# Tuning an antibody Fv against mouse S100-A8

The target is mouse protein S100-A8: MPSELEKALSNLIDVYHNYSNIQGNHHALYKNDFKKMVTTECPQFVQNINIENLFRELDINSDNAINFEEFLAMVIKVGVASHKDSHKE

The starting binder is an antibody Fv (VH and VL): VH: EVQLVESGGGLVQPGGSLRLSCAASGFLLRVDAMHWVRQAPGKGLEWVASIDPVLSYTSYADSVKGRFTISADTSKNTAYLQMNSLRAEDTAVYYCARLGLPFWNSENSDSDYYWGQGTLVTVSS VL: DIQMTQSPSSLSASVGDRVTITCRASQSVNSAYLAWYQQKPGKAPKLLIYSASTLASGVPSRFSGSRSGTDFTLTISSLQPEDFATYYCQQLGKKFILTFGQGTKVELK

Predicted structure:
Amino acid sequence: MPSELEKALSNLIDVYHNYSNIQGNHHALYKNDFKKMVTTECPQFVQNINIENLFRELDINSDNAINFEEFLAMVIKVGVASHKDSHKE
Amino acid sequence: EVQLVESGGGLVQPGGSLRLSCAASGFLLRVDAMHWVRQAPGKGLEWVASIDPVLSYTSYADSVKGRFTISADTSKNTAYLQMNSLRAEDTAVYYCARLGLPFWNSENSDSDYYWGQGTLVTVSS
Amino acid sequence: DIQMTQSPSSLSASVGDRVTITCRASQSVNSAYLAWYQQKPGKAPKLLIYSASTLASGVPSRFSGSRSGTDFTLTISSLQPEDFATYYCQQLGKKFILTFGQGTKVELK
Repeated sequence: MPSELEKALSNLIDVYHNYSNIQGNHHALYKNDFKKMVTTECPQFVQNINIENLFRELDINSDNAINFEEFLAMVIKVGVASHKDSHKE
Repeated sequence: EVQLVESGGGLVQPGGSLRLSCAASGFLLRVDAMHWVRQAPGKGLEWVASIDPVLSYTSYADSVKGRFTISADTSKNTAYLQMNSLRAEDTAVYYCARLGLPFWNSENSDSDYYWGQGTLVTVSS
Repeated sequence: DIQMTQSPSSLSASVGDRVTITCRASQSVNSAYLAWYQQKPGKAPKLLIYSASTLASGVPSRFSGSRSGTDFTLTISSLQPEDFATYYCQQLGKKFILTFGQGTKVELK
């Protein structure tokens, strides 16, 4: 039986795959699909997230696509921001 | 509380080198971007360099490319600016700064803006 | 890269005056990345406005920020003695490239 942490990691991988497109041997998460993902999968945070700005920040190489490592960077950035706000409560 | 403390400034001859440090406390440097901004005596603010440790990304102003290197030691929660081949026009107060989280809007977003006190670098014969 | 042209470079004003400072961007910029700072001699810049129009905590309500097209404006509705300082706009561009306006020195008339 997977642990709660292993379940969480698997869920992150599944979310990325559900919204990314397969291009040959790799996945790419394009801007419109990124917007759908944030809106659908982060509904409690979406009002705090400027989706356009987040995508712009993550897309370092300016290829208009988010790879899995950049997706995890988003999880870090949003997680830290939201956790910081929760401590103010 | 959040603090940024610069150190390592001083007097150096043209062509010399200095390394500036920016010690961060009250937040983890690993999870946020950091910037160096300088101000020559009597002049305005000029961006120098940025680092984002999460994205493993650095950027530089054209005036310093090839001479300056920004880095971070996340285990010490400290950012650095290695300055080589210094010129008289590099004379300035050097600030480290956090300049917000544009992707995130909340009642506390202004708390993501911080400046250190600055450290003076003088490049003169 | 985006240029921020700040005007005027200096102005003289009396206590109580309405002061307006403008930064013009060379191309369209995202308001979320636009900030205004106050700086007094020997001190680090102090945040006044972030996201173009949002007042930072502890900043008096006489300060405001606005946007019209590529023009961003800082307004002081009734200048106070402590407001004599230099003001800068700042924009964060793509790939973490920052641009500051040249500064506006507000002096006592």

The site is mostly helical, spanning target Phe45 to Ser62 and Glu70 to Lys88. It mixes nonpolar side chains with asparagines and charges of both signs. Numbering is sequential along each chain, and binder residues are marked heavy or light.

Nothing here is measured: both structures and outcomes are computed predictions. Each trial is compared with the working design, the best so far.

## Trial 1: heavy Trp104→Leu / light Asn30→Asp

Problem: Is this pair predicted to weaken binding?

Solution: Yes, greatly, so it is dropped. Heavy Trp104, in CDR-H3, lies against target Phe45, Asn48, Ile49, Ala81 and Ser82 and hydrogen-bonds to Asp85. Light Asn30, in CDR-L1, bonds to target Asn53. The variant cannot be placed reliably. Leucine lacks tryptophan's broad ring and NH donor, a plausible cause, though the new aspartate may contribute.

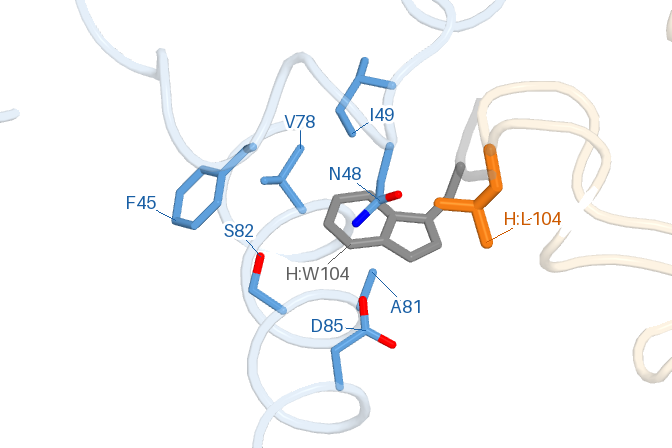
Heavy Trp104→Leu near target Phe45, Ile49 and Asp85, with the old side chain gray, the new one orange and target residues blue. Each close-up shows one of several predicted models, with close polar atoms joined by dashes; the text follows the consensus of the predictions, so the two can differ.

## Trial 2: heavy Pro102→Thr / heavy Phe103→Leu / light Lys94→Trp

Problem: Is it correct to expect this variant to outperform the working design?

Solution: No, it is predicted to fall far short. In CDR-H3, the heavy Pro102 backbone bonds to target Asn53, while heavy Phe103 nestles among target Asn53, Leu54, Lys77, Val78 and Ala81. Light Lys94, in CDR-L3, rests on target Arg56. No dependable complex emerges. Leucine may underfill the phenylalanine's space, but no substitution is tested alone.

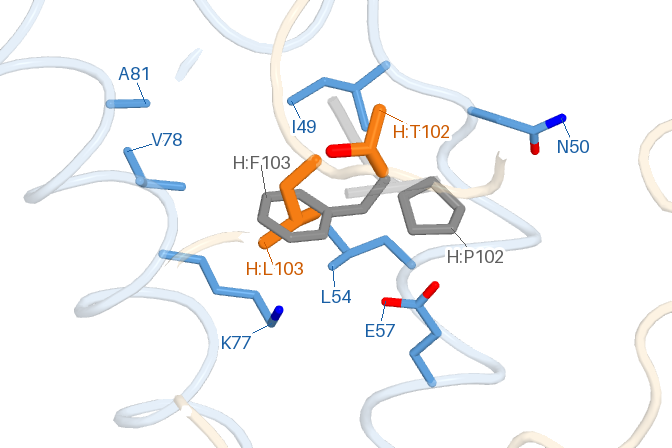
Heavy Phe103→Leu / Pro102→Thr near target Leu54, Lys77 and Val78.

## Trial 3: heavy Val54→Ala / heavy Leu55→Ile

Problem: Which way does predicted affinity move with these CDR-H2 substitutions?

Solution: Sharply downward. Heavy Val54 covers target Ala73, Ile76 and Lys77, and heavy Leu55 meets target Glu57, Leu58, Ile60 and Lys77. The variant's position is uncertain. Both replacements are nonpolar, but alanine is shorter and isoleucine branches nearer the backbone, suggesting that shape matters here.

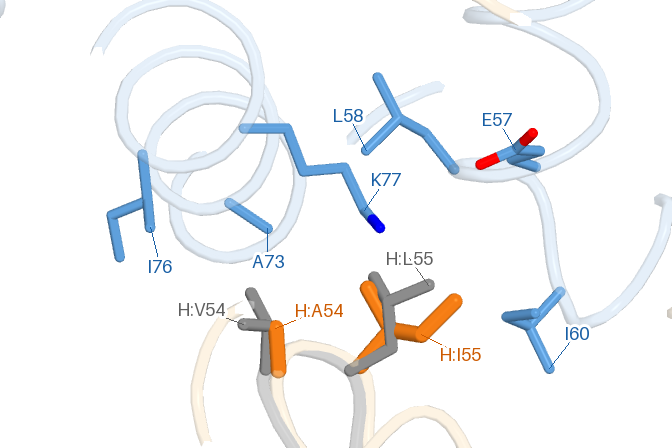
Heavy Leu55→Ile / Val54→Ala near target Leu58, Ile76 and Lys77.

## Trial 4: heavy Leu28→Asp / heavy Phe103→Trp / light Ala32→Asp

Problem: What binding outcome is expected from these substitutions?

Solution: A likely improvement, and all three enter the working design. Heavy Trp103 keeps the backbone bond to target Asn50 and most of the phenylalanine's neighbors, trading target Ala81 for Glu57. Light Asp32, in CDR-L1, hydrogen-bonds to target Asn53, which alanine only grazed. Heavy position 28, in CDR-H1, makes no lasting contact either way.

Light Tyr33 also gains a bond to target Glu57, and heavy Asp52 no longer crowds that like charge, although heavy Leu55 leaves target Glu57 and Ile60. A larger ring and better polar pairing may share the credit.

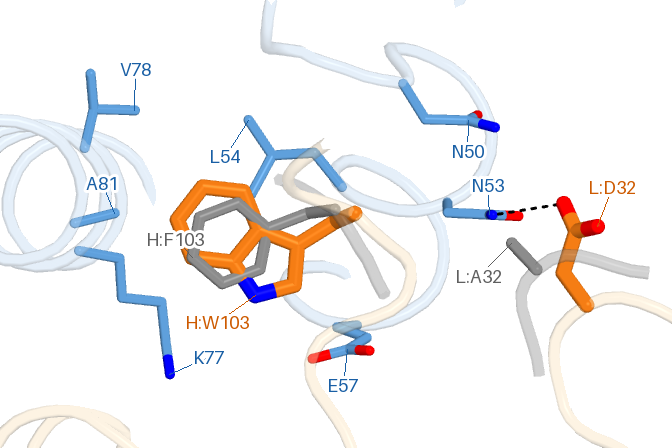
Heavy Phe103→Trp / light Ala32→Asp near target Asn53, Leu54 and Glu57.

## Trial 5: heavy Val31→Pro / heavy Pro102→Tyr / heavy Trp104→Ser

Problem: Does this combination make a weaker binder in the prediction?

Solution: Yes, weaker. Heavy Ser104 merely brushes target Asn48, giving up tryptophan's packing and its bond to target Asp85, probably the main cost. Heavy Tyr102 retains the backbone bond to target Asn53. In CDR-H1, heavy Pro31 keeps target Val80, loses Ile76 and adds a backbone bond to Lys77. The salt bridge from heavy Asp112 to target Lys84 also disappears.

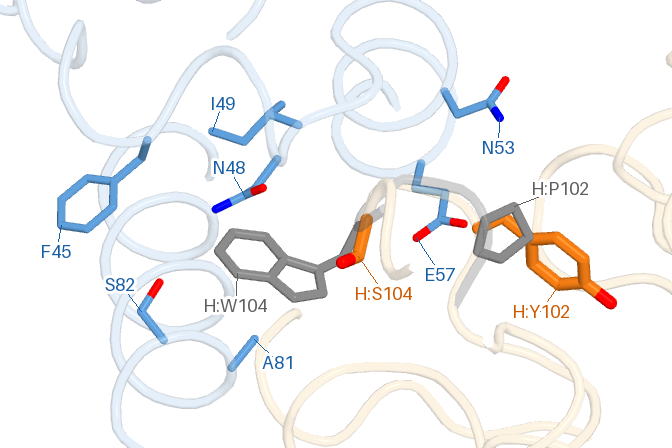
Heavy Trp104→Ser / Pro102→Tyr near target Asn48, Ile49 and Asn53.

## Trial 6: heavy Asp52→Gln / light Lys94→Tyr

Problem: Would it be correct to predict better binding for this variant?

Solution: No, it is expected to underperform badly. Heavy Asp52, in CDR-H2, forms a salt bridge with target Lys77, whereas neutral glutamine bonds to target Glu57 instead. Heavy Leu55 also loses its hold on that lysine. Light Tyr94 rests on target Arg56 as lysine did, so the missing charge pair is the likelier explanation.

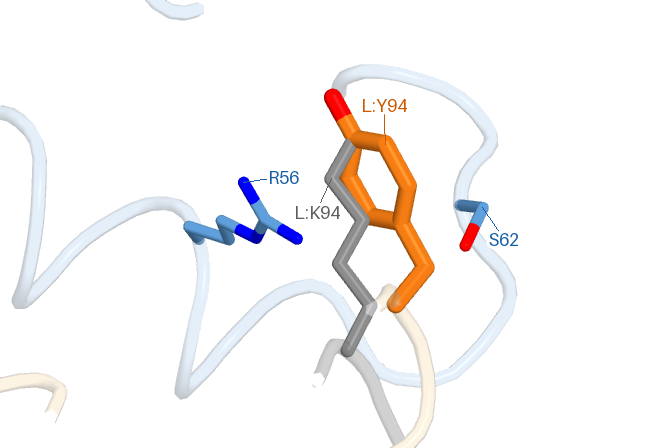
Light Lys94→Tyr near target Arg56 and Ser62.

## Trial 7: heavy Trp103→Phe / heavy Asn105→Asp / light Asp32→Ala

Problem: In which direction does modelled affinity shift?

Solution: Steeply downward. Heavy Phe103 gains target Ala81 but loses Glu57 and Val78, and light Ala32 cannot hydrogen-bond to target Asn53. Heavy Asp52 again sits near the like charge of target Glu57. In CDR-H3, heavy Asp105 preserves asparagine's backbone bonds to target Asn48. Reversing two substitutions from trial 4 probably hurts, though the added charge could too.

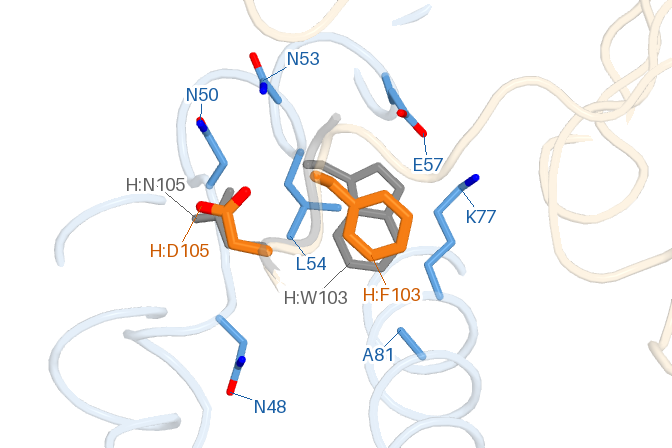
Heavy Trp103→Phe / Asn105→Asp near target Asn48, Leu54 and Glu57.

## Trial 8: light Asp32→Phe / light Tyr33→Phe

Problem: How is binding expected to fare with these CDR-L1 substitutions?

Solution: It is likely impaired. Light Phe32 only skims target Asn50 and Asn53, losing aspartate's hydrogen bond. Light Phe33 still leans on target Asn53 and Arg56 but loses tyrosine's bonds to Glu57 and the Asn53 backbone. Heavy Trp103 picks up a bond to target Glu57, apparently too little compensation. This patch seems to prefer polar partners.

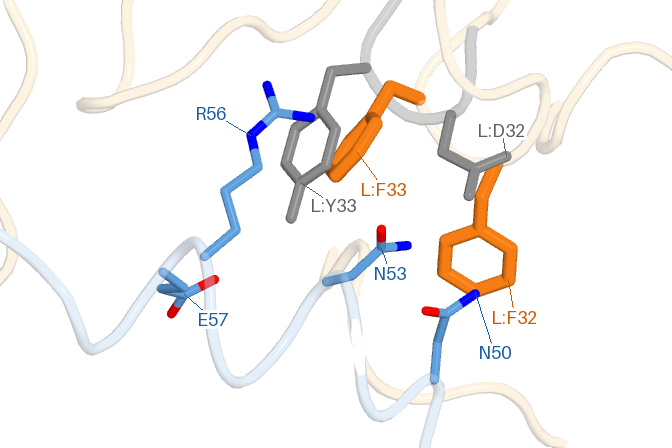
Light Tyr33→Phe / Asp32→Phe near target Asn53, Arg56 and Glu57.

## Trial 9: heavy Asn105→Thr / light Lys95→Arg

Problem: Does this pair lower the predicted binding strength?

Solution: No, it is about unchanged, and the working design stays. Heavy Thr105 keeps the packing and bonds with target Asn48, probably because those bonds involve backbone atoms. In CDR-L3, light Arg95 settles against target Ile60, which lysine scarcely reaches, without evident benefit.

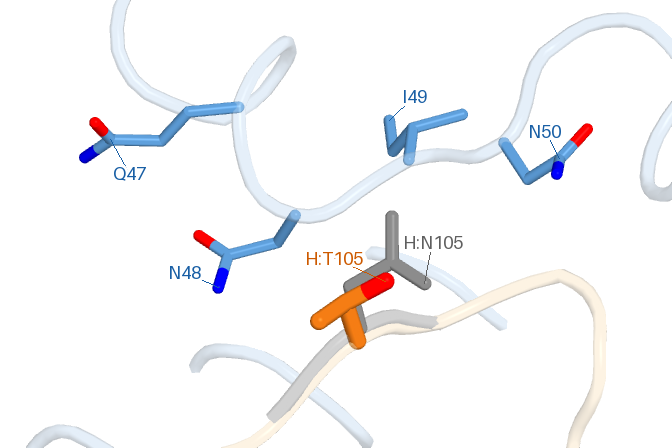
Heavy Asn105→Thr near target Asn48 and Ile49.

## Trial 10: heavy Trp103→Tyr / light Tyr33→Thr

Problem: Is this variant expected to outperform the working design?

Solution: No, its predicted binding is far poorer. Heavy Tyr103 retains only target Leu54, losing even the backbone bond to Asn50. Light Thr33 hardly reaches target Arg56 and gives up Asn53 and Glu57. Heavy Trp104 also loses its bond to target Asp85. The hydroxyl may suit the largely nonpolar pocket poorly, while threonine seems too short to replace a ring.

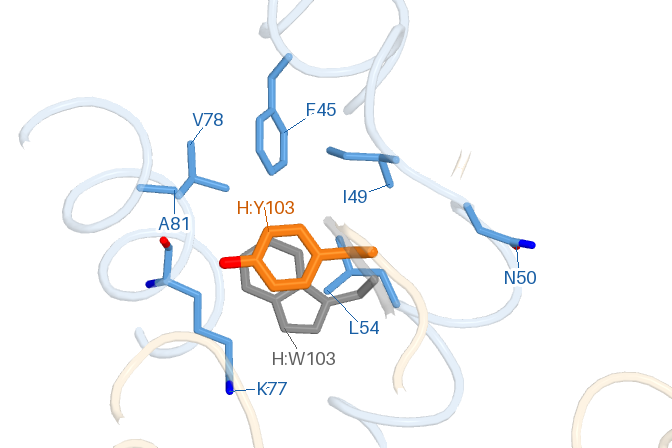
Heavy Trp103→Tyr near target Leu54, Lys77 and Val78.

## Trial 11: heavy Trp103→Phe / heavy Trp104→Phe

Problem: Where does predicted affinity go with two phenylalanines?

Solution: Far downward. The tryptophans together span target Ile49, Leu54, Val78 and Ala81, and the variant finds no trustworthy placement. Other designs with heavy Phe103 still dock, which casts suspicion on heavy position 104, where phenylalanine offers less surface and no donor for target Asp85.

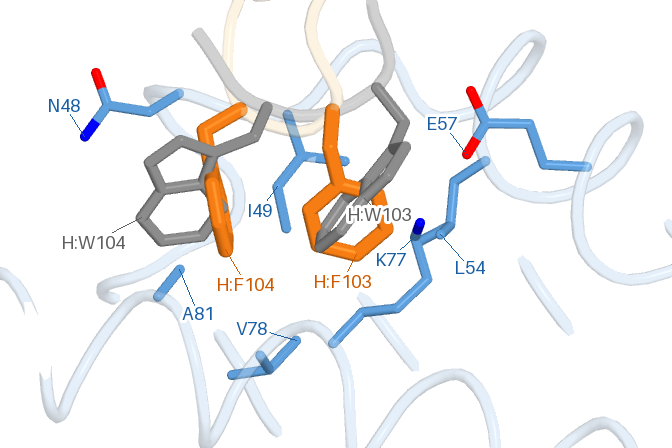
Heavy Trp103→Phe / Trp104→Phe near target Ile49, Leu54 and Ala81.

## Trial 12: heavy Leu55→Tyr / heavy Pro102→Tyr / heavy Asn105→Gln

Problem: What is the expected effect on binding?

Solution: Severe impairment is likely. In the working design, heavy Leu55 fits against target Leu58, Ala73 and Lys77, while heavy Pro102 and Asn105 make backbone bonds to target Asn53 and Asn48. The variant yields no reliable complex. Heavy Tyr102 allows docking in trial 5, so crowding by heavy Tyr55 is a reasonable but unproven suspect.

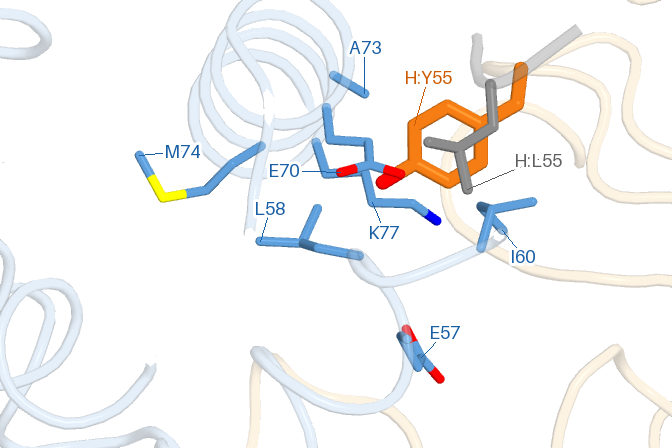
Heavy Leu55→Tyr near target Leu58, Ala73 and Lys77.

## Trial 13: heavy Leu55→Gly / heavy Pro102→Ala

Problem: Do these smaller residues weaken modelled binding?

Solution: Yes, by a wide margin. Heavy Gly55 has no side chain to reach target Leu58, Ala73 or Lys77, while heavy Ala102 preserves the backbone bond to target Asn53. The salt bridge to target Lys84 also goes. Lost packing probably matters most, though both substitutions could loosen their loops.

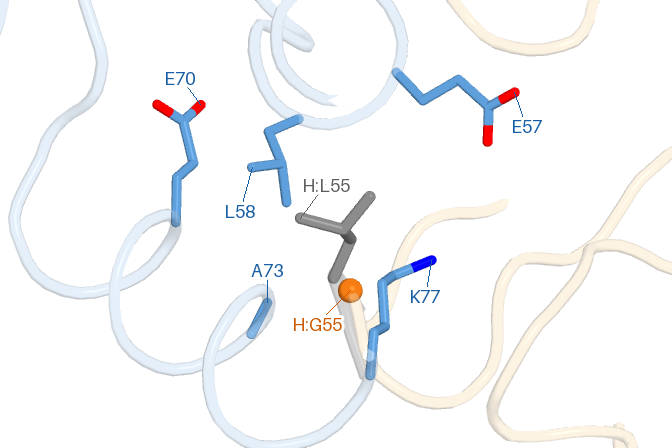
Heavy Leu55→Gly near target Leu58, Ala73 and Lys77.

## Trial 14: heavy Asp52→Ser / heavy Trp103→Phe / light Phe96→Leu

Problem: Is it correct to expect stronger binding from this combination?

Solution: No, it is predicted to underperform. Heavy Ser52 loses the salt bridge to target Lys77 and finds no steady replacement. Heavy Phe103 gives up target Glu57 and Val78, and heavy Trp104 loses its bond to Asp85. Light Leu96, in CDR-L3, still covers target Ile60, so the heavy substitutions are the likelier cause.

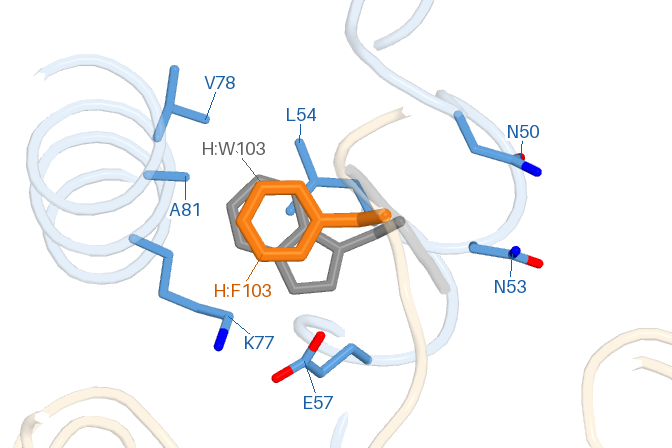
Heavy Trp103→Phe near target Leu54, Glu57 and Val78.

## Trial 15: heavy Pro102→Leu / light Leu34→Phe

Problem: Which way does computed affinity move with this pair?

Solution: Upward, and both join the working design. Heavy Leu102 makes the same backbone bond to target Asn53 as proline. Light position 34, in CDR-L1, has no sustained target contact before or after. Heavy Asp28 and Arg30 gain packing on target Val80, but the salt bridge to Lys84 and some light-chain bonds to Asn53 vanish, and heavy Asp32 approaches the like charge of target Glu57. These contacts do not explain the gain.

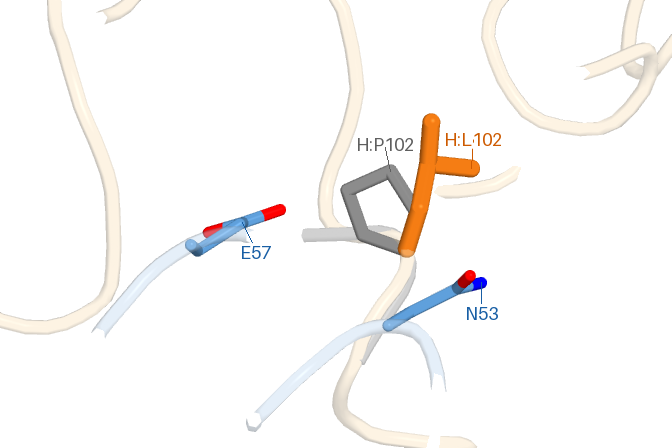
Heavy Pro102→Leu near target Asn53 and Glu57.

## Trial 16: heavy Leu55→Asn / heavy Tyr57→Leu

Problem: What outcome is predicted for these CDR-H2 substitutions?

Solution: Binding is likely much impaired, so the working design stands. Heavy Leu55 lies among target Leu58, Glu70, Ala73 and Lys77, and heavy Tyr57 covers target Ile60. The variant cannot be positioned with confidence. Polar asparagine may be a poor substitute for leucine's packing, and losing the tyrosine ring may add to the cost.

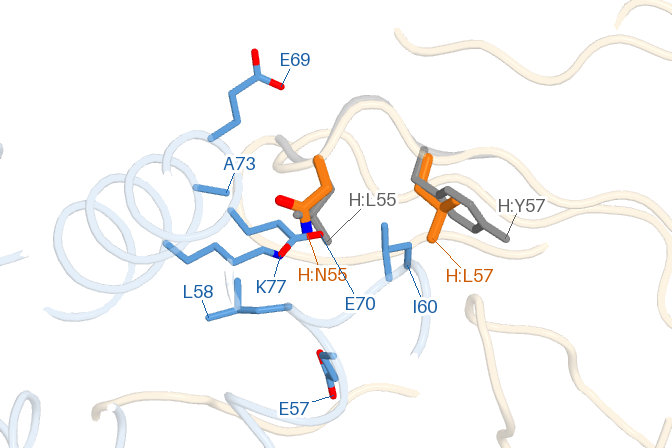
Heavy Leu55→Asn / Tyr57→Leu, overlaid on the earlier design's pose, near target Leu58, Ile60 and Lys77.

## The resulting design

The best design comes from trial 15 and carries heavy Leu28→Asp / heavy Pro102→Leu / heavy Phe103→Trp / light Ala32→Asp / light Leu34→Phe. It is predicted to bind far better than the start, with a confidently modelled interface.

Its sequence is: VH: EVQLVESGGGLVQPGGSLRLSCAASGFDLRVDAMHWVRQAPGKGLEWVASIDPVLSYTSYADSVKGRFTISADTSKNTAYLQMNSLRAEDTAVYYCARLGLLWWNSENSDSDYYWGQGTLVTVSS VL: DIQMTQSPSSLSASVGDRVTITCRASQSVNSDYFAWYQQKPGKAPKLLIYSASTLASGVPSRFSGSRSGTDFTLTISSLQPEDFATYYCQQLGKKFILTFGQGTKVELK

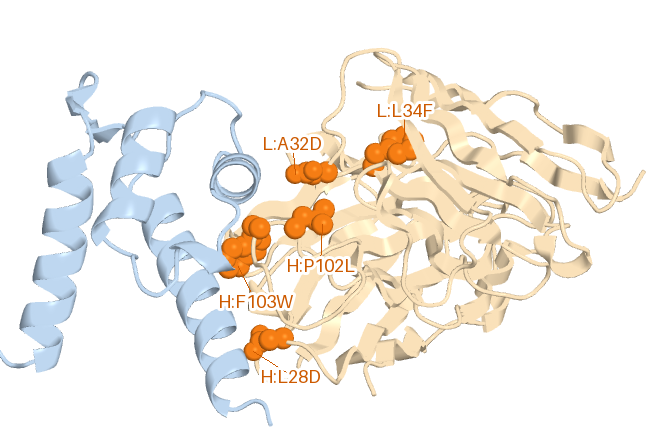
The whole final complex, with the target pale blue, the binder pale orange and side chains that differ from the start as orange spheres.

## What this target wants

The predictions favor tryptophan at both heavy 103 and 104. The first fills the space by target Leu54, Lys77 and Val78, and the second covers target Phe45 and Ile49 while bonding to Asp85. Around target Lys77, they favor a negative charge at heavy 52 and nonpolar packing from heavy Val54 and Leu55. At target Asn53 and Glu57, they favor hydrogen-bonding side chains, supplied by light Asp32 and Tyr33.

Heavy 102 and 105 bond through their backbones. The best design has leucine at the former, and threonine appears tolerated at the latter.

Because substitutions come in groups, these preferences are inferences. The predictions argue against shrinking either tryptophan, neutralizing heavy Asp52, stripping the polar groups from light 32 and 33, or exchanging heavy Leu55 for something bulkier, smaller, more polar or differently branched.